# Side-chain swaps in a nanobody against a bacterial nucleotidyltransferase domain protein

The nanobody covered a surface where a helix of the target lay beside a β-strand near the C-terminus, forming a hydrophobic patch with charged residues at its rim. The target was a bacterial polymerase beta nucleotidyltransferase domain-containing protein. All complexes were modelled, and all binding outcomes were predicted from them rather than measured.

Target sequence: MGGIVDLDKQLLEKIVNLILSHKKPEKVVLFGSRAEGSSKKTSDIDIAVFAKDWTSRDFNIVKNCLEEEIATPLKFDVVNFYGLTKESLKTNILKKGRVIYEA

Starting nanobody (VHH, 121 residues): EVQLVESGGGVVQPGRSLRLSCAASGFFLFLFAMHWVRQAPGKGLEWIGNIDRGGTTNYNPSLKSLVTISRDDSTNTLYLQMNSLRAEDTAIYYCARTSYGSTGPGDIDYWGKGTLVTVSS

Predicted structure:
Amino acid sequence: MGGIVDLDKQLLEKIVNLILSHKKPEKVVLFGSRAEGSSKKTSDIDIAVFAKDWTSRDFNIVKNCLEEEIATPLKFDVVNFYGLTKESLKTNILKKGRVIYEA
Amino acid sequence: EVQLVESGGGVVQPGRSLRLSCAASGFFLFLFAMHWVRQAPGKGLEWIGNIDRGGTTNYNPSLKSLVTISRDDSTNTLYLQMNSLRAEDTAIYYCARTSYGSTGPGDIDYWGKGTLVTVSS
């Protein structure tokens, strides 16, 4: 088993299961280079969580859980979609992102 | 954005086989239960079957011996294989997605645009 270069099926399932074990969001979207097929071995794993009833604590717990439970040297970037102010990033997530969970 | 695009429809002779494809974009197919549904001219929707997240297939009992649903995760494509086609199989065929953990076609959140299959002698 080599290092993680691209997200595989088992990794994506584990990400979703860990998020759901904490609290059910409306939607979870993989975005950035890994969603667009331009990722490198060192690329972060960029995840947008759509959840109006999550607090900053919820996002911190999920980020920590993902980094602790998933055996990878890569960093997770977990963003609050409803807290984003940059329109180009919101548009990228909506148009180029890949949904990995939707209630 | 989530999209489902069916293809492979057309005019076929009775007794022939046909494989329909459903190309999915904007999500990972293997994370969702996927369905095939058809609508014959002037009729209501008829559920054909599904494939769940684990790859288990379930079929409408009246169609079970005639259809096979499969999924290619590497190409993010859903398939419907239909055998021994008859005139009554003439319909618009739709692929459809349900939300995570859903159990049936009543929970479909996205539909394809459909592909027409005409079985004609």

Residues were numbered sequentially along each chain, not by an antibody scheme.

In the starting model, CDR1 residues Phe28, Phe30 and Leu31 together covered target Leu12, Ile100 and their neighbours. In CDR3, Tyr100 lay against target Val16, Leu20 and Tyr101, while Arg97 formed a salt bridge with target Glu102. Each mutant was made from, and compared with, the best design at that point, termed the parent.

## Phe32Tyr

Against the parent, the Phe32Tyr mutant lost heavily on predicted affinity. Phe32, in CDR1, had made only light contact with the target stretch from Val99 to Glu102, and the mutant could not be placed reliably. Tyrosine adds just a hydroxyl, so the site may have lacked either room or a hydrogen-bond partner for it. The swap was dropped.

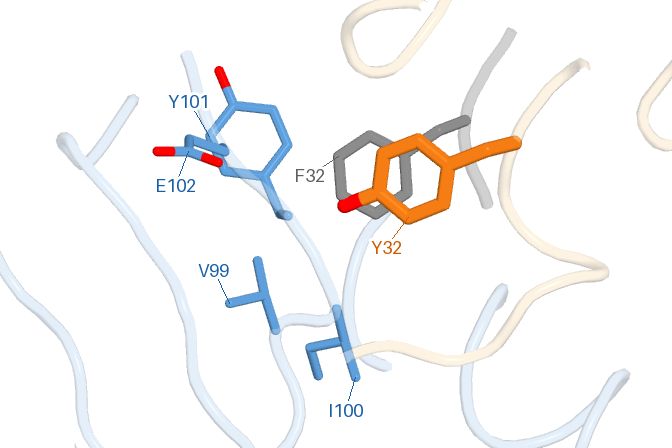
Phe32Tyr beside target Val99, Ile100, Tyr101 and Glu102, with the old side chain gray, the new one orange and target residues blue. Here and below, any dashes link polar atoms that lie close in one sampled model; some don't hold up in repeat predictions, and the text doesn't count them.

## Phe30Arg

For binding to the target, Phe30Arg was predicted to be detrimental. The CDR1 phenylalanine had rested against Lys9, Leu12 and Glu13 of the target helix, whereas the mutant gave no dependable binding geometry. Replacing a hydrophobic ring with a positive charge near target Lys9 was a plausible cause. Phe30 was retained.

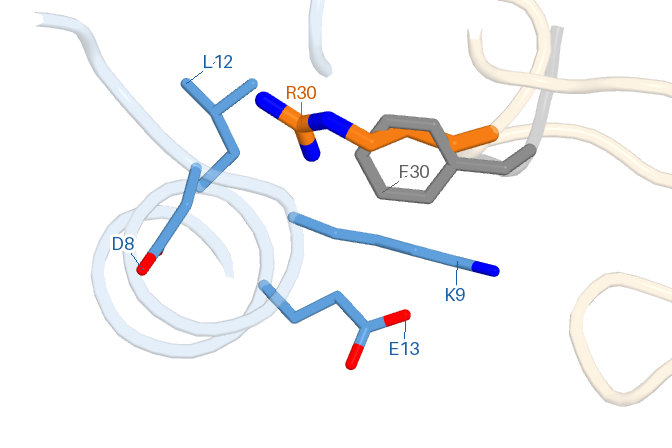
Phe30Arg laid onto the parent's pose, with target Asp8, Lys9, Leu12 and Glu13.

## Gly101Asp

Modelled against the target, Gly101Asp showed a gain in affinity. The CDR3 glycine had made no lasting contact. Aspartate formed a salt bridge with target Lys24 and both hydrogen-bonded to and lay against target Tyr101; elsewhere, binder Asp73 settled against target Lys9. The carboxylate probably helped by pairing with a positive charge at the rim of the site. This mutant became the parent.

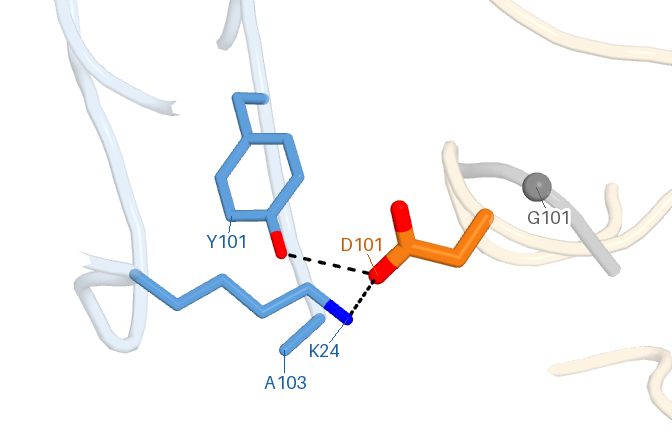
Gly101Asp with target Lys24, Tyr101 and Ala103.

## Pro105Ile

The Pro105Ile mutant roughly tied with the parent on predicted affinity. Neither residue engaged the target steadily from this CDR3 position, so the added hydrophobic surface apparently had nothing to cover. Binder Asp101 lost its close fit against target Tyr101 at no evident cost. Proline was kept.

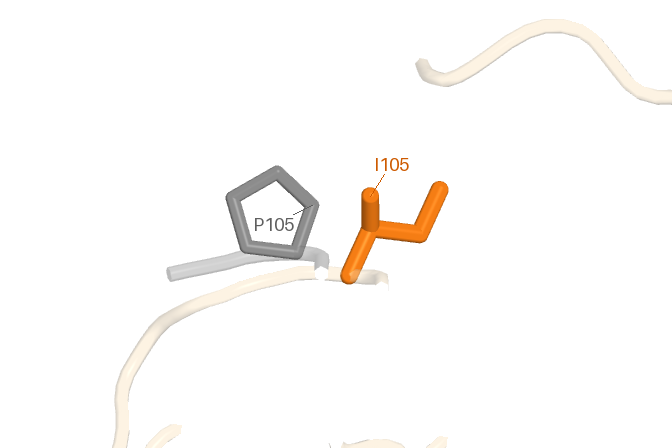
Pro105Ile, with no target residue near enough to be drawn.

## Leu31Met and Gly106Glu

Together, Leu31Met and Gly106Glu were beneficial for predicted binding. In CDR1, Leu31 had touched target Glu13 and Ile100, and the longer, more flexible methionine also reached Leu12 and Val16. Position 106, in CDR3, had no persistent contact before or after.

Elsewhere, binder Phe28 reached target Val5, binder Phe32 closed onto target Val99, and binder Arg53 gained a backbone hydrogen bond with target Lys9. Binder Phe30 left target Glu13, and binder Asp73 lost its contacts with Lys9, including a salt bridge. This comparison could not credit either swap alone, and both were carried forward.

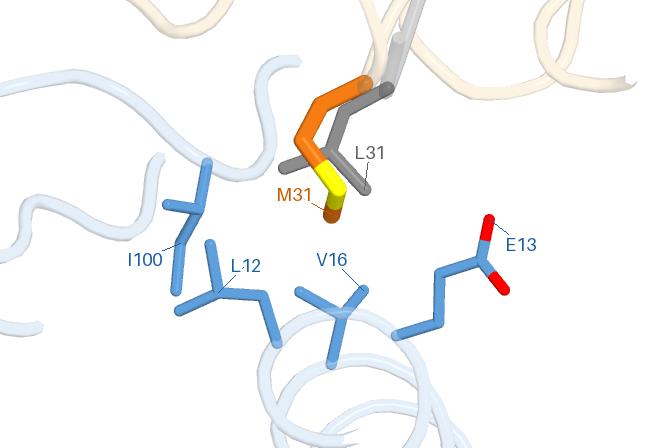
Leu31Met with target Leu12, Glu13, Val16 and Ile100.

## Met31Trp and Arg97Asn

The mutant carrying Met31Trp and Arg97Asn showed a large loss in computed affinity. No reliable complex emerged. Tryptophan may have been too bulky for methionine's place between the target helix and strand, while the short, neutral asparagine could not reproduce the salt bridge to target Glu102. Either could have been responsible, and neither was kept.

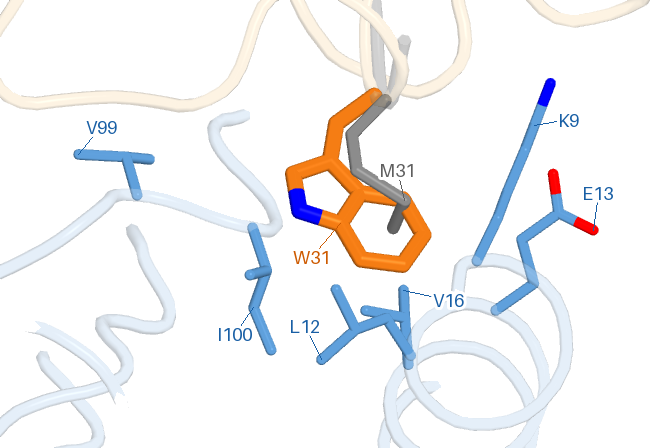
Met31Trp laid onto the parent's pose, with target Lys9, Leu12, Glu13, Val16, Val99 and Ile100.

## Phe32Val

Against the parent, Phe32Val lost by a wide margin on predicted affinity. The parent's ring lay along target Val99 to Glu102, but the smaller valine made no stable contact. Binder Phe28 and Tyr100 also lost their backbone hydrogen bonds to target Val99 and Glu102, respectively, and Tyr100 left target Leu20. New contacts by binder Glu1 and Asp101 did not compensate. The ring seemed to help seat both loops on the strand, and it was retained.

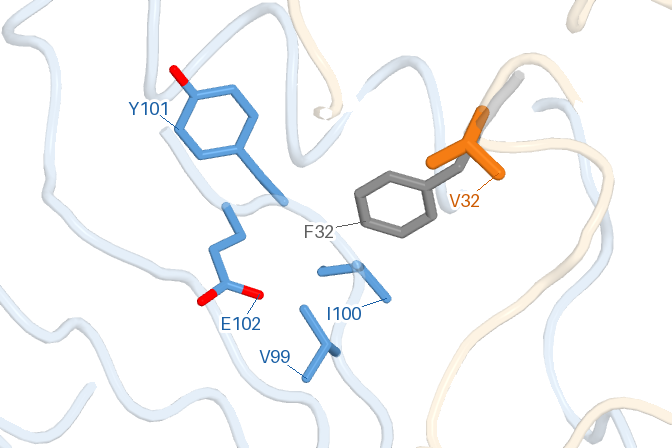
Phe32Val with target Val99, Ile100, Tyr101 and Glu102.

## Tyr110Trp

For predicted binding, Tyr110Trp was essentially neutral. The CDR3 tyrosine had only grazed target Glu102, and tryptophan found no steady partner, suggesting that a larger ring had little to offer here. Binder Glu1 gained a backbone hydrogen bond with target Lys95, but the parent stood.

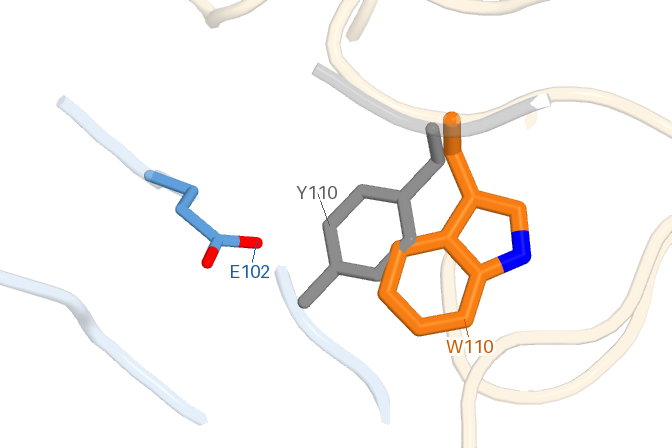
Tyr110Trp with target Glu102.

## Gly54Gln

Modelled against the target, Gly54Gln gave no appreciable change in affinity. Like glycine, glutamine at this CDR2 position merely brushed target Lys9, and its amide gained no hydrogen bond to the target. Binder Glu1 picked up a backbone bond with target Lys95, while binder Phe28 left target Val5. The swap was not adopted.

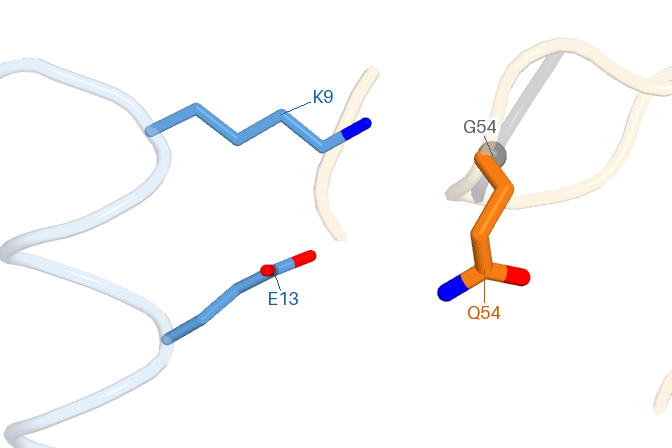
Gly54Gln with target Lys9 and Glu13.

## Phe27Tyr

The Phe27Tyr mutant was about level with the parent on predicted affinity. Both CDR1 residues lay against target Val99 and made a backbone hydrogen bond with target Arg98, although binder Phe28 lost touch with target Val5. Unlike position 32, this site appeared to accommodate a hydroxyl. Phenylalanine stayed.

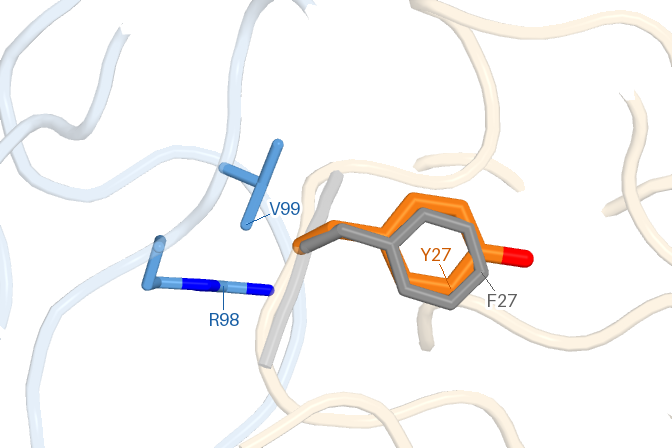
Phe27Tyr with target Arg98 and Val99.

## Phe30Gln and Tyr100Leu

Combining Phe30Gln with Tyr100Leu was predicted to be strongly detrimental to binding. Binder Phe30 had covered target Lys9 and Leu12, and binder Tyr100 had spanned target Val16, Leu20 and Tyr101 while pairing with the backbone of Glu102. The mutant had no trustworthy placement. Losing aromatic surface in both loops was a likely cause, but the two effects could not be separated. Both swaps were discarded.

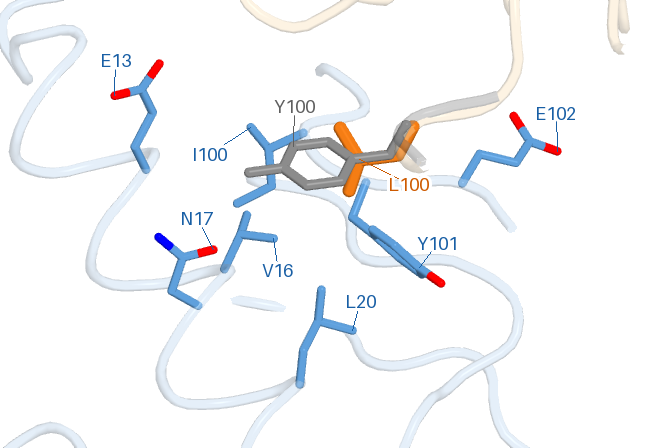
Tyr100Leu laid onto the parent's pose, with target residues including Val16, Leu20, Tyr101 and Glu102.

## Gly26Leu and Phe27Gln

The Gly26Leu and Phe27Gln mutant showed a steep loss in computed affinity. Its position on the target was uncertain. In the parent, Gly26 had hydrogen-bonded to the backbone of target Val99, with binder Phe27 against the same residue. Leucine may have disfavored a loop shape open to glycine, or glutamine may have removed useful hydrophobic contact. Neither swap went forward.

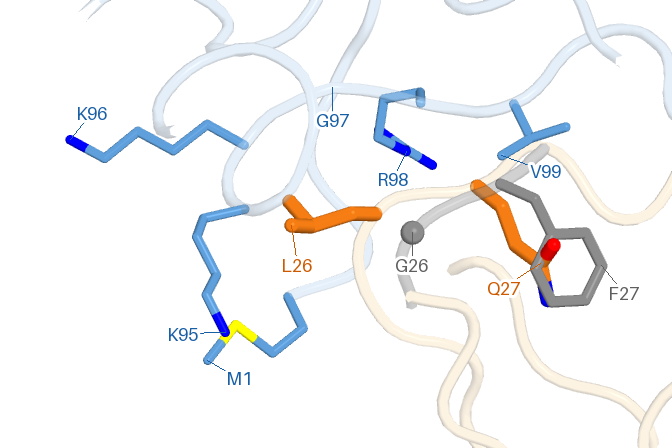
Gly26Leu and Phe27Gln laid onto the parent's pose, with target Met1 and Lys95 through Val99.

## Phe28Tyr and Phe30Ser

Against the parent, the mutant with Phe28Tyr and Phe30Ser lost on predicted affinity. Binder Tyr28 kept the contacts with target Leu12, Leu30, Arg98 and Ile100 and the backbone bond to Val99, but no longer reached Val5. Binder Ser30 stayed against target Lys9 and added a backbone hydrogen bond there, while giving up Leu12. The cost may have come from uncovering that leucine, from placing the tyrosine hydroxyl in largely nonpolar surroundings, or both. The parent was kept.

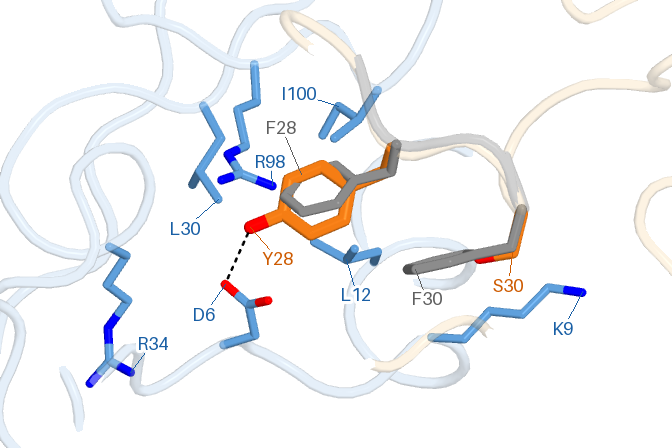
Phe28Tyr and Phe30Ser with target residues including Lys9, Leu12, Leu30, Arg98 and Ile100.

## Tyr100Met

For predicted binding, Tyr100Met was severely detrimental. Methionine still touched target Val16 and Tyr101, but the contact with Leu20 and the backbone hydrogen bond to Glu102 disappeared. Hydrophobic character alone seemed insufficient: the broad, rigid ring probably bridged helix and strand while holding the CDR3 backbone in place. Tyrosine was retained.

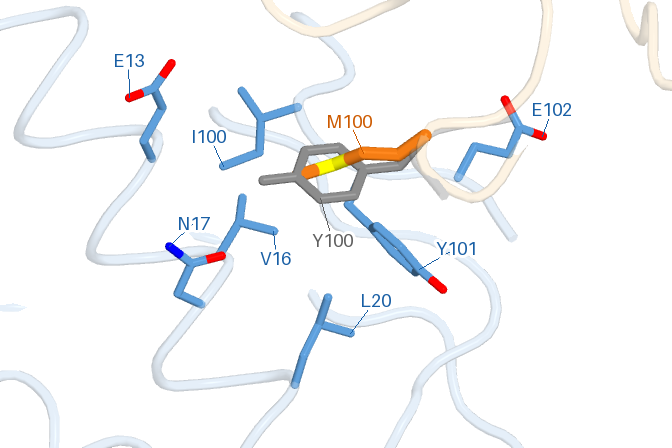
Tyr100Met with target residues including Val16, Leu20, Tyr101 and Glu102.

## Phe28Tyr and Met31Phe

Modelled against the target, Phe28Tyr with Met31Phe gave a large loss in affinity. The original residues had shared target Leu12 and Ile100, and the mutant yielded no convincing complex. Because the earlier Tyr28 mutant had remained seated, crowding by a rigid ring at position 31 was a reasonable suspicion, although that swap was not isolated. Both were dropped.

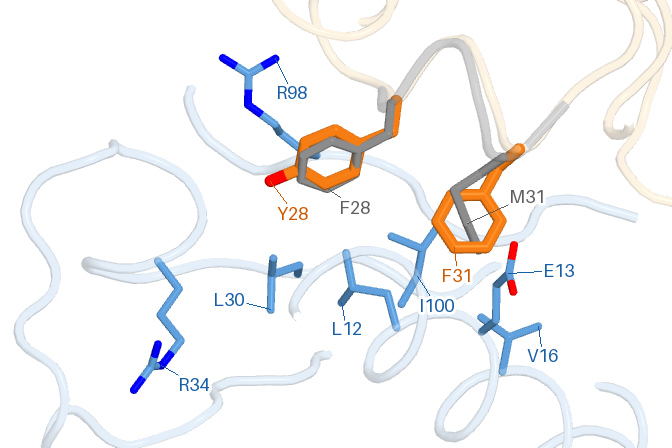
Phe28Tyr and Met31Phe with target residues including Leu12, Val16, Leu30, Arg98 and Ile100.

## Asp109Leu

Against the parent, the Asp109Leu mutant won on predicted affinity. The CDR3 aspartate had held a negative charge close to target Glu102. Leucine instead rested against that glutamate, and neighbouring binder Tyr110 gained a hydrogen bond and close contact with it; binder Phe28 lost target Val5. Relief of charge repulsion, together with the closer fit, probably explained the gain. This mutant became the parent.

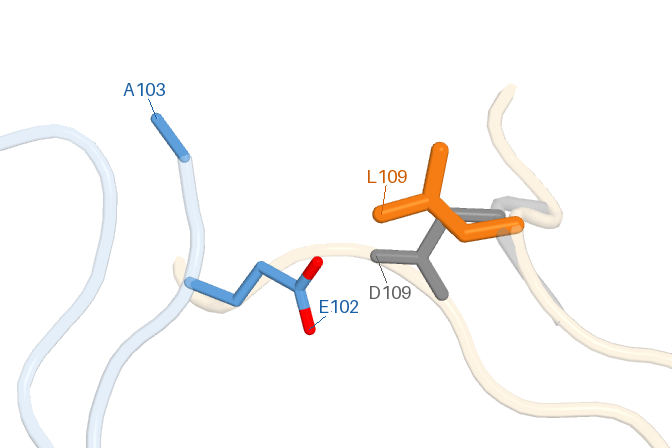
Asp109Leu with target Glu102 and Ala103.

## Met31Leu and Asn58Asp

The pair Met31Leu and Asn58Asp was about neutral for predicted binding. Methionine had touched target Leu12, Glu13 and Ile100 in this parent, and leucine kept only Ile100. Position 58, in CDR2, made no regular contact in either form. Binder Phe30 regained target Glu13 and binder Asp73 its salt bridge with target Lys9, perhaps offsetting contacts lost by binder Phe32 and Arg53. The parent was unchanged.

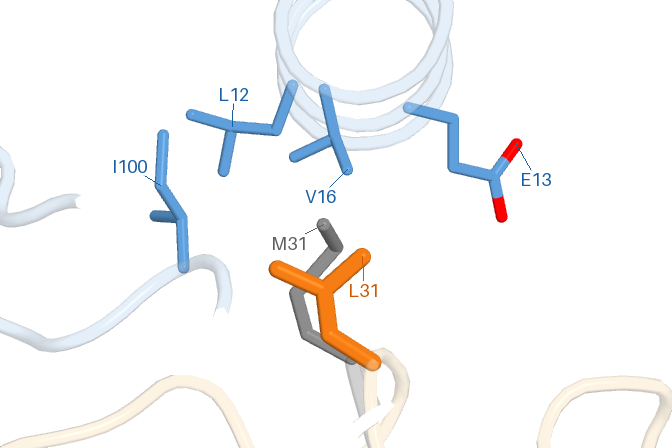
Met31Leu with target Leu12, Glu13, Val16 and Ile100.

## Met31Leu

On its own, Met31Leu produced little or no change in computed affinity. Leucine again touched only target Ile100, and binder Arg53 lost its bond to target Lys9. Meanwhile, binder Glu1 formed a salt bridge with target Lys95, and binder Phe30 and Asp73 met target Glu13 and Lys9, respectively.

Methionine was kept, but its wider reach brought no clear advantage in this background. The earlier joint gain might therefore have owed something to Gly106Glu, although no contact explained how.

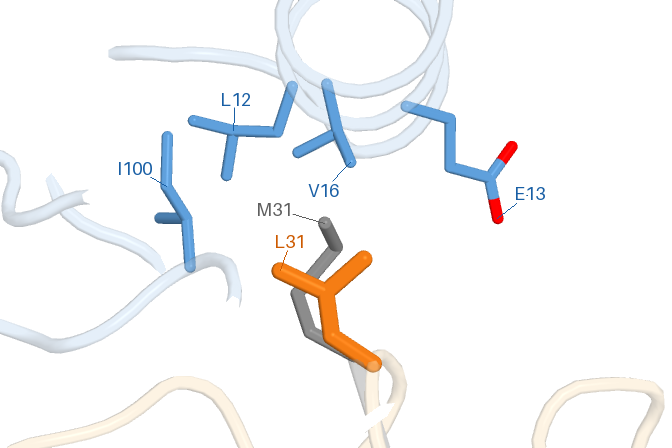
Met31Leu beside target Leu12, Glu13, Val16 and Ile100.

## Gly54Val

The Gly54Val mutant approximately tied with the parent on predicted affinity. Valine only skimmed target Lys9, as glycine and glutamine had, so this CDR2 position appeared too peripheral for either a polar or a hydrophobic swap to matter. Glycine remained.

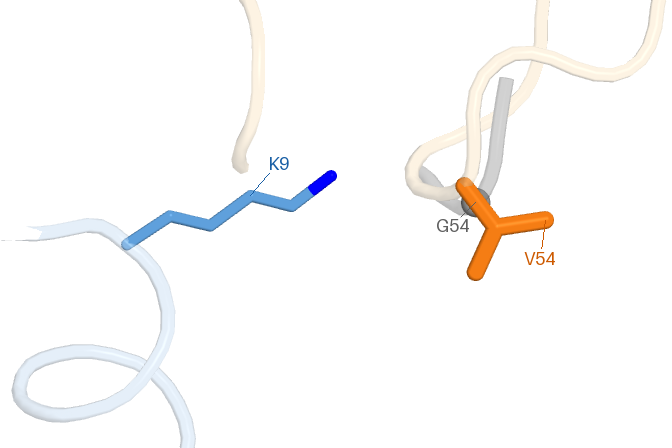
Gly54Val with target Lys9.

## The design with Leu31Met, Gly101Asp, Gly106Glu and Asp109Leu

The best design overall carried these four swaps. Its predicted binding was far better than that of the starting nanobody, and its interface was modelled with confidence.

Final sequence: EVQLVESGGGVVQPGRSLRLSCAASGFFLFMFAMHWVRQAPGKGLEWIGNIDRGGTTNYNPSLKSLVTISRDDSTNTLYLQMNSLRAEDTAIYYCARTSYDSTGPEDILYWGKGTLVTVSS

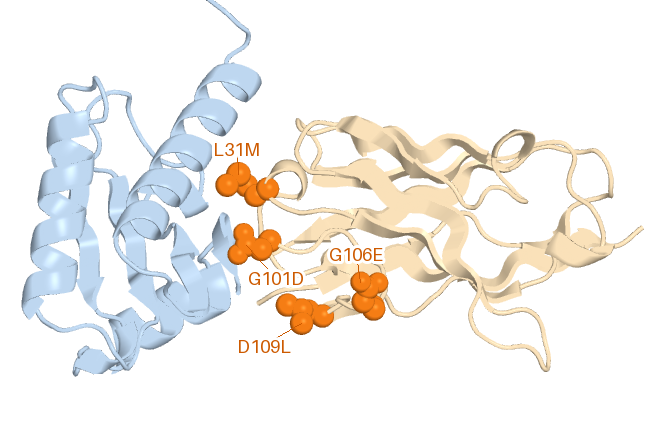
The whole final complex, with the target pale blue, the binder pale orange and side chains that differ from the start as orange spheres.

## What the predictions favored

The predictions favored an aromatic core over the target's helix and strand, secured by backbone hydrogen bonds to target Val99 and Glu102. Single swaps supported phenylalanine at binder positions 30 and 32 and tyrosine at 100. Binder Gly26 and Phe28 also carried interface contacts, but were changed only alongside other residues. Position 27 accepted phenylalanine or tyrosine, and position 31 suited an aliphatic side chain, either leucine or methionine.

At the rim, the models favored residues suited to the local charge: aspartate at binder 101 facing target Lys24, and uncharged leucine at binder 109 beside target Glu102, with the salt bridge from binder Arg97 left intact.

The predictions argued against a negative charge beside target Glu102, arginine at binder 30, a hydroxyl-bearing ring or a small side chain at 32, and loss of the ring at 100. Aromatic bulk at 31 was also suspect, though seen only in double mutants. Swaps at the peripheral binder positions 54, 58, 105 and 110 offered no predicted gain.